Engineer: What is the target?

Analyst: ArnD, a probable deformylase from Wigglesworthia glossinidia brevipalpis.

Engineer: Here is its sequence: MGTKLGVPNLWEILNKKKIKATFFFTVGPDNMGRHFWRLIKPKFLFKMFRINPFKIYGLNILRSGFIGKGKNIGKICKNEIKSASKDHEIGLHAWDHFSWQTWINMFSKKKIIKHINLGKNALQHIIKYPVTCFASPGWRTNEYVLRTLKNNFNFSYNSDCRGSNLFFPYLGDGKIGSLQIPVTLPTFDEVINIKTTIKKYNSFIIKLIKTQLNFSVYTIHAEIEGMKYKKEFEEFLNIAINEGINFCRLKDLIPKEIENIPIYKINHKTIPGRDGWIAYQQKIIK

And the starting 85-residue minibinder: PRVLAIRITDSNYYRYAVLRRFARILNRSDDDDGDVDDVLRELRRLVRRYDKFGSIDRELFEFMEAIIAVVAGLRRRRRRRRRRR

Modelled complex:
């Protein structure tokens, strides 16, 4: 599990190199197994019960968490989250990642508020200080969600979309949302074996950083770069340091004078190498 | 730019995408006209691809392998019935 195994690997690497970063945590149940069973034809489910696979693979299937309600990530990974919080910025990555990513366009206002409160309260209980930033799972957000967040919470910033610079999102009717710090770089899974190889990946990302004028925001997946590709991530950091790249937390990107931060809108698009839609920063056309 | 901010997440996106594809392939094993051997090959290929890519964990891997074993058991029962004819 990325949070259980990958997160400690990543903060150990970062701390060794004296780099500060931002960790966004999902702390609610992992209901992936329950959603999987809904996709399976009833006839196959009946055949499974007759074969009795739980007798053959019983404890392994039960231990997997793919039967029934998923385990709370905040409870299982409390120590890992608390350890990261000692040296790094901590933000909320929703309560239930799958439900947010899949159904966010259908959430009522009450469901959005409940979802965020559950996650925020659980995370604050673990780290013992206020959570002041939020990142939408899968870069999945919309104007209704952003309006709900603005009206009901006081996050210092959100990181909900892809883009190129800090902005305030226009929400219609003269309303603006909370400050956005967009992600500016692609992720490992979006480019590997499409635009580059594993061997050339770090050079590819460094080249992209050099083309960006203001700052770069790079998403690292604990389940990928924190696990199988841990050595490649260490090498990336070495290359970046040697190239004179300075590291900071997301909150460190916020300027003292926020009055000059432009207003953009949020739109939706697909991108190569990624299933489904994401939110992105879009200039307002005059 | 000289400044890089790193954000770290544990995205379950790949786990959900893998499971959706796995479910679609698996559902074809229930067709009377379906080729269970083709379904087994596709399921195993899917697991190997995503395991090699590093996007599935041990729990997900073991779960998918357990379901593949169920399909293999169904294939053996089909073969026994055909031989008895």
């Amino acid at each position: 599990m990325g949070t259980k195994l990958g997160v400690p690997n990543l903060w150990e690497i970062l701390n060794k190199k004296k780099i500060k970063a931002t960790f966004f945590f999902t702390v609610g149940p992992d209901n992936m197994g329950r959603h999987f069973w809904r996709l399976i034809k009833p006839k196959f489910l009946f055949k499974m019960f007759r074969i009795n696979p739980f007798k053959i693979y019983g404890l392994n299937i039960l231990r997997s968490g793919f039967i029934g309600k998923g385990k709370n990530i905040g409870k299982i990974c409390k120590n890992e989250i608390k350890s990261a919080s000692k040296d790094h910025e901590i933000g909320l990555h929703a309560w239930d990642h799958f439900s947010w990513q899949t159904w966010i366009n259908m959430f009522s206002k009450k469901k959005i508020i409940k979802h965020i409160n559950l996650g925020k309260n659980a995370l604050q209980h673990i780290i013992k200080y206020p959570v002041t930033c939020f990142a939408s799972p899968g870069w999945r957000t919309n104007e209704y969600v952003l309006r709900t967040l603005k009206n009901n919470f006081n996050f210092s910033y959100n990181s909900d979309c892809r883009g190129s610079n800090l902005f305030f999102p226009y929400l219609g009717d003269g309303k603006i949302g909370s400050l956005q710090i967009p992600v500016t770089l692609p992720t490992f899974d979006e480019v590997i074996n499409i635009k580059t190889t594993i061997k050339k990946y770090n050079s590819f990302i460094i080249k992209l950083i050099k083309t960006q004028l203001n700052f770069s925001v790079y998403t690292i997946h604990a389940e990928i770069e924190g696990m199988k590709y841990k050595k490649e991530f260490e090498e990336f950091l070495n290359i970046a340091i040697n190239e004179g790249i300075n590291f900071c937390r997301l909150k460190d990107l916020i300027p003292k004078e926020i009055e000059n931060i432009p207003i953009y809108k949020i739109n939706h698009k697909t991108i190569p190498g990624r299933d489904g839609w994401i939110a992105y920063q879009q200039k307002i056309i005059k | 730019p000289r400044v890089l901010a790193i954000r770290i997440t544990d995205s379950n996106y790949y786990r959900y995408a893998v499971l959706r594809r796995f479910a679609r392939i698996l559902n074809r094993s229930d067709d009377d006209d379906g080729d269970v051997d083709d379904v087994l090959r596709e399921l195993r290929r899917l697991v190997r691809r995503y395991d090699k890519f590093g996007s599935i964990d041990r729990e997900l891997f073991e779960f998918m392998e357990a379901i593949i074993a169920v399909v293999a058991g169904l294939r053996r029962r089909r073969r026994r019935r055909r031989r008895r004819r």

Where does it sit?

Analyst: Its strand pairs between the target strands carrying Thr22 and Tyr218, while its helices cover a hydrophobic patch around target Phe36. All structures and outcomes here are computed predictions, not measurements.

Engineer: Is Y16E/G73V bad news for binding?

Analyst: No, predicted binding improves, and this variant becomes the reference. In the first helix, Glu16 keeps tyrosine's packing on target Met32 and Phe98, adding hydrogen bonds to His97 and the Phe98 backbone. In the third helix, Val73 reaches target Ile51, which glycine does not. Either mutation could be responsible.

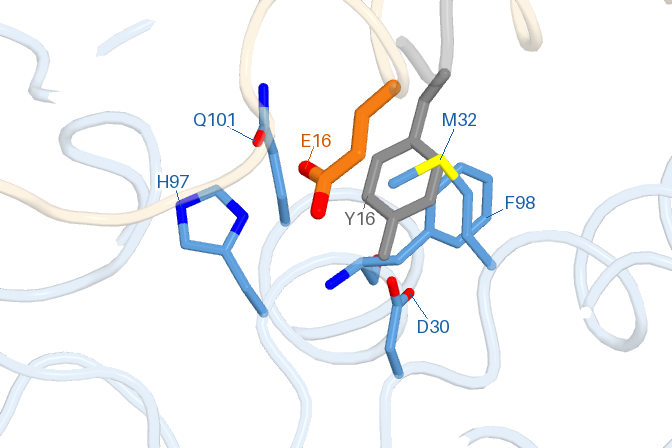
Y16E beside target Met32, His97 and Phe98, with the old side chain gray, the new orange and target residues blue. Dashes in these pictures mark polar contacts in a single prediction; a bond that most other predictions lack is treated as absent in the text.

Engineer: Assess whether E16D/E65D damages binding.

Analyst: It doesn't; predicted binding is stable, and the reference stays. The shorter Asp16 loses target Met32 but still hydrogen-bonds to His97, which may suffice. Binder position 65 has no lasting target contact either way.

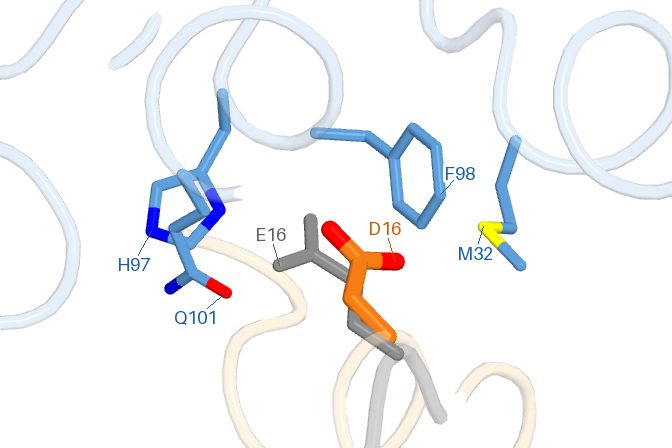
E16D near target Met32, His97 and Phe98.

Engineer: Imagine the reference with Y13E/S55V. How does affinity compare?

Analyst: Predicted affinity is much higher, making this the reference. In the first helix, Glu13 trades tyrosine's hydrogen bond to target Asp189 for one to His221 and a salt bridge with Arg274, so an acid plausibly suits this spot. Loop residue Val55 also packs against target Glu223 and Ile224, where serine only grazes Ile224, so the credit may be shared.

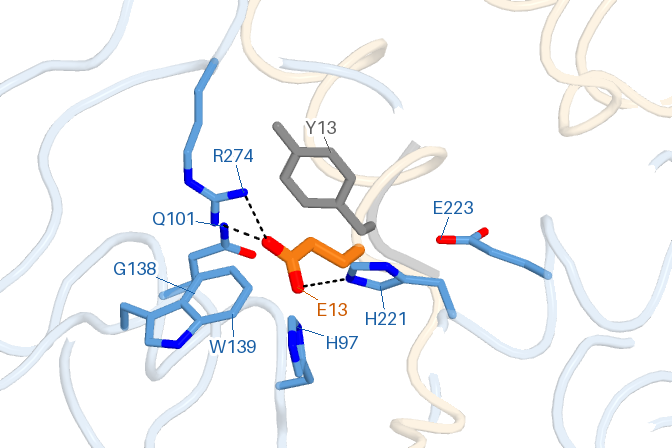
Y13E among target His97, His221 and Arg274.

Engineer: Does E13Y/R21E sacrifice binding strength?

Analyst: Yes, predicted strength drops. Tyr13 still hydrogen-bonds to target Arg274 but cannot form a salt bridge. Along the same helix, Glu21 puts a negative charge beside target Asp275, formerly the arginine's partner. Losing both charge pairs probably costs binding.

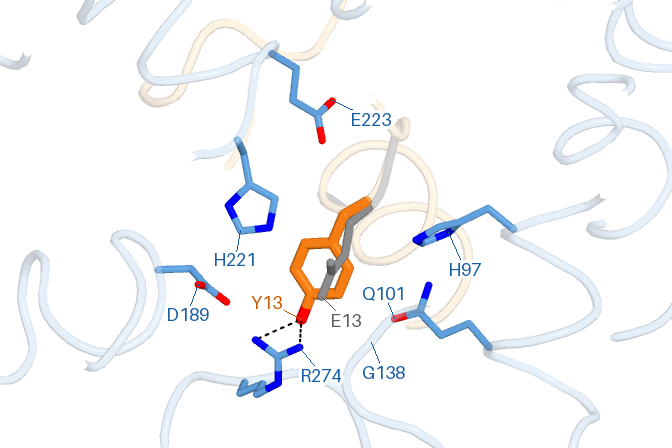
E13Y near target His221 and Arg274.

Engineer: True or false: D10S/K52F strengthens binding.

Analyst: False; predicted binding is essentially unchanged. At the strand's end, Ser10 retains hydrogen bonds to target Thr3 and the Phe24 backbone. In the second helix, Phe52 swaps packing on target Ile198 for Ile192 and Tyr229, keeping its backbone hydrogen bonds. The reference stays.

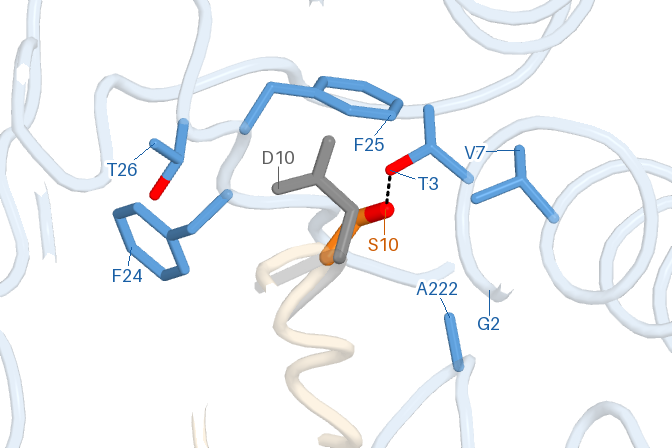
D10S beside target Thr3, Phe24 and Thr26.

Engineer: Is V3R/Y14V/A17Q bad news?

Analyst: Neither good nor bad in the prediction, so it is not kept. Arg3 preserves strand pairing with target Ser216. Val14 loses tyrosine's hydrogen bonds to target Asp189 but still packs there, while Gln17, like alanine, only brushes the target. Those bonds may be dispensable, or their loss offset.

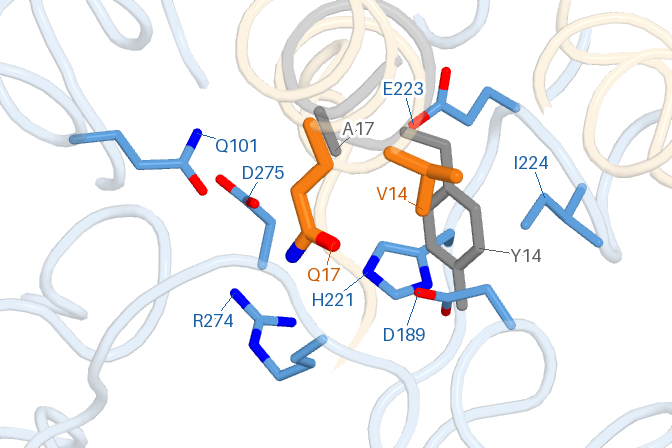
Y14V and A17Q near target Asp189, Ile224 and Asp275.

Engineer: Assess whether L19W/D51H/L60I damages binding.

Analyst: It does; predicted binding suffers. Trp19 touches target Met32 and Phe36 just as leucine does, and binder positions 51 and 60 have little or no target contact. Nearby, binder Arg20 loses packing on target Leu39 and Thr102, perhaps because of tryptophan's bulk, but the contacts offer no clear cause.

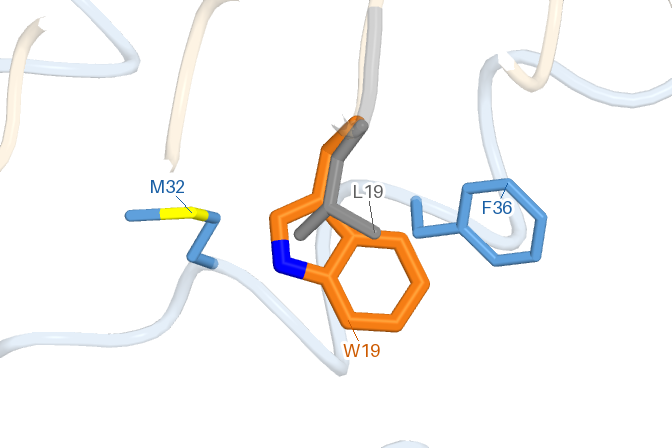
L19W against target Met32 and Phe36.

Engineer: Imagine the reference with I8L/E13W. What happens to affinity?

Analyst: Predicted affinity is far lower. In the strand, Leu8 keeps isoleucine's contacts and adds target Leu14. Trp13 loses the salt bridge to target Arg274 and its contacts with His97 and His221. I suspect position 13, since the tyrosine variant also falls, though neither mutation is isolated.

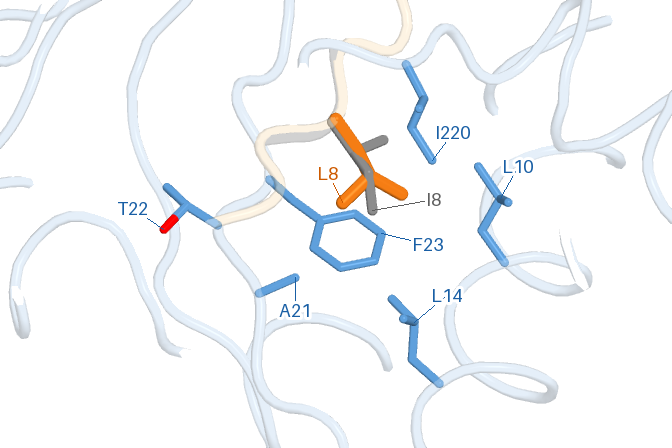
I8L among target Leu10, Leu14, Phe23 and Ile220.

Engineer: Does V3R/T9D/D30A sacrifice strength?

Analyst: No, predicted strength improves, and this becomes the reference. In the strand, Asp9 keeps threonine's backbone pairing and contact with target His93, adding Thr219. Ala30, in the first helix, exchanges a salt bridge with target Lys47 for a backbone hydrogen bond and packing on Phe44. Arg3 stays paired with target Ser216 but loses Cys248. It also appears in a neutral variant, so the other mutations seem likelier contributors.

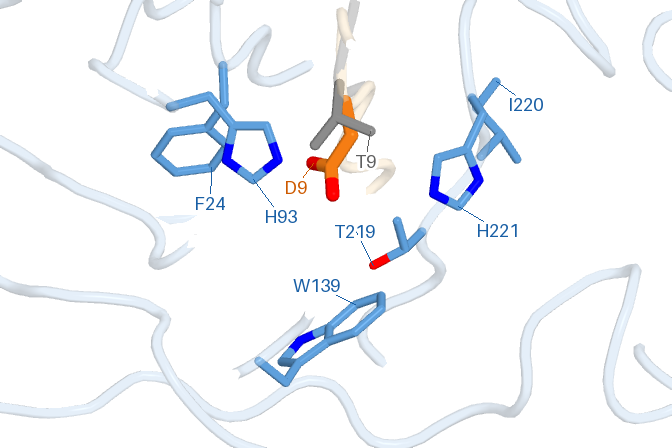
T9D near target His93, Thr219 and His221.

Engineer: True or false: D9L/A30Q/D31W strengthens binding.

Analyst: False; predicted binding weakens. Leu9 adds contacts with target Phe24 and His221, but a hydrocarbon may be a poor match among histidines. Gln30 loses alanine's hold on target Phe44 and Lys47, while Trp31, in the following loop, packs on both. Added packing need not help.

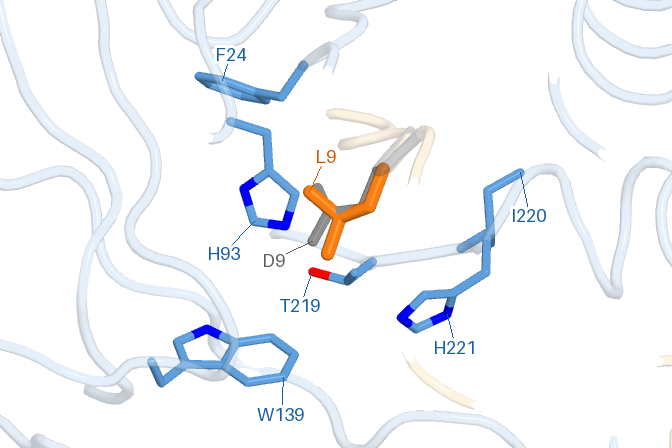
D9L near target Phe24, His93 and His221.

Engineer: Is R3Q/I8M/L19P bad news?

Analyst: Yes, predicted binding falls. Gln3 and Met8 preserve strand pairing and add packing, on target Leu253 and Phe25 respectively. Pro19 loses target Phe36 and, lacking a backbone amide hydrogen, may distort the first helix, making it the main suspect.

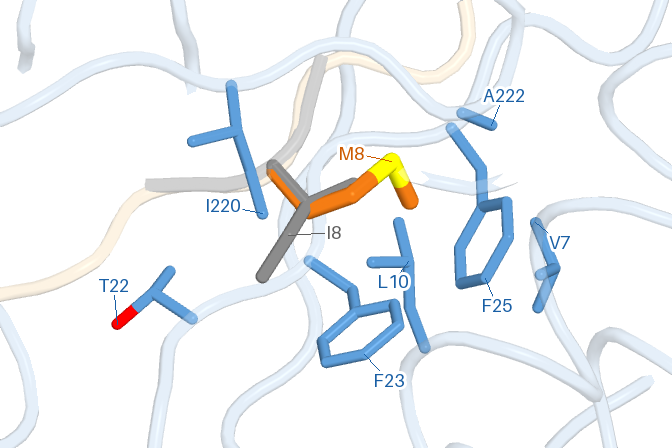
I8M among target Leu10, Phe23, Phe25 and Ile220.

Engineer: Assess whether R7D/F53H damages binding.

Analyst: It does; predicted binding declines. Arg7 reaches from the strand to target Trp139 and Val183 and hydrogen-bonds to Ser159. The short Asp7 loses all three, though it bonds to Thr219. In the second helix, His53 gives up phenylalanine's packing on target Asp189 and Ile192 for Ile198 and Tyr229. Either could explain the drop.

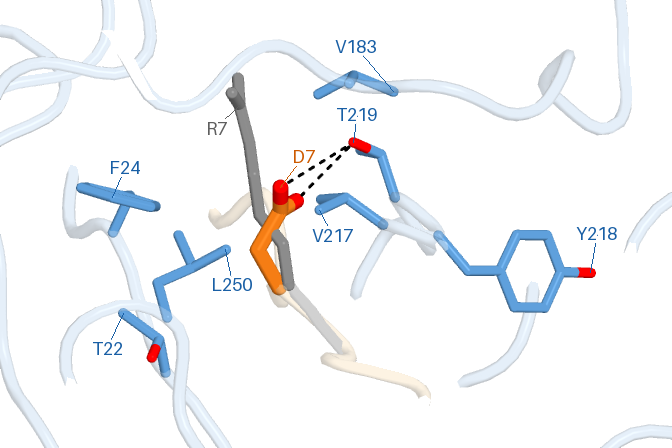
R7D near target Phe24, Val183 and Thr219.

Engineer: Imagine the reference with F63L/L74F. How does it compare?

Analyst: Predicted affinity is comparable, so the reference stays. Leu63 keeps target Trp37 while exchanging Phe36 for Ser64, and Phe74 covers target Phe44, Lys47 and Ile51 as leucine does. This face of the third helix seems to accept different hydrophobic shapes.

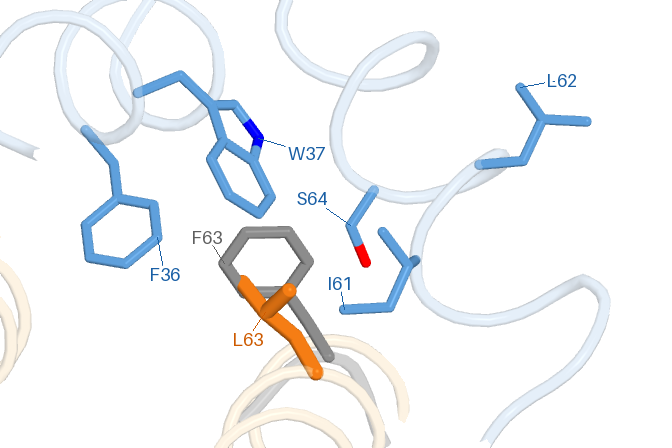
F63L beside target Phe36, Trp37 and Ser64.

Engineer: Does D10S/K52F/L74F sacrifice strength?

Analyst: No, predicted strength is preserved, without a gain. Ser10 again holds target Thr3, Phe52 moves from target Ile198 to Ile192, and Phe74 adds target Met48. Mutations from neutral variants remain neutral together.

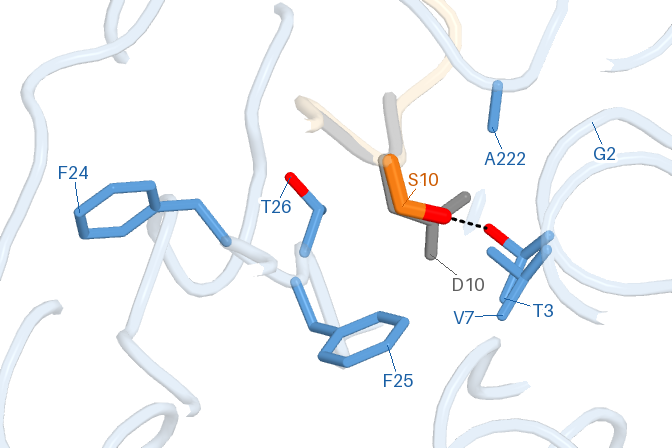
D10S near target Thr3, Val7 and Phe25.

Engineer: Which design is best overall?

Analyst: The reference carrying V3R/T9D/Y13E/Y16E/D30A/S55V/G73V, with a confidently modelled interface and predicted binding far better than the start: PRRLAIRIDDSNEYREAVLRRFARILNRSADDDGDVDDVLRELRRLVRRYDKFGVIDRELFEFMEAIIAVVAVLRRRRRRRRRRR

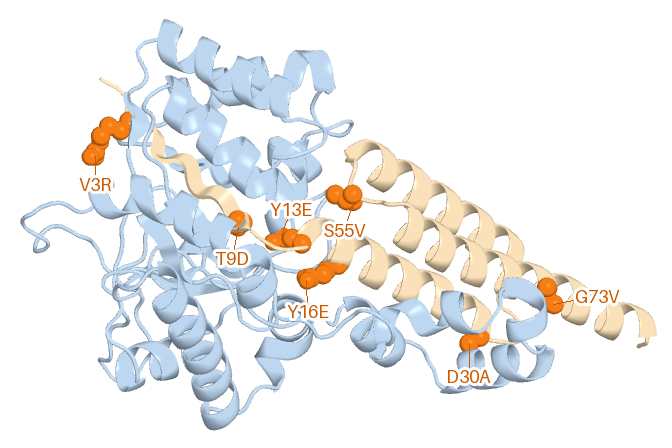
The final complex, with the target pale blue, the binder pale orange and mutated side chains as orange spheres.

Engineer: What does this target want from a binder?

Analyst: The predictions favor a strand paired on both sides, with hydrophobic Leu4, Ile6 and Ile8, and a long Arg7 reaching target Ser159. They favor acids at binder positions 9, 13 and 16, by target His93, Arg274 and His97 respectively, and Arg21 opposite target Asp275. Hydrophobic side chains suit binder positions 19, 53, 55, 63, 73 and 74, with a small one at 30.

Since mutations come in groups, these preferences are inferences. The predictions argue against aromatics at binder position 13, acids at 7 or 21, leucine at 9, and proline or tryptophan at 19.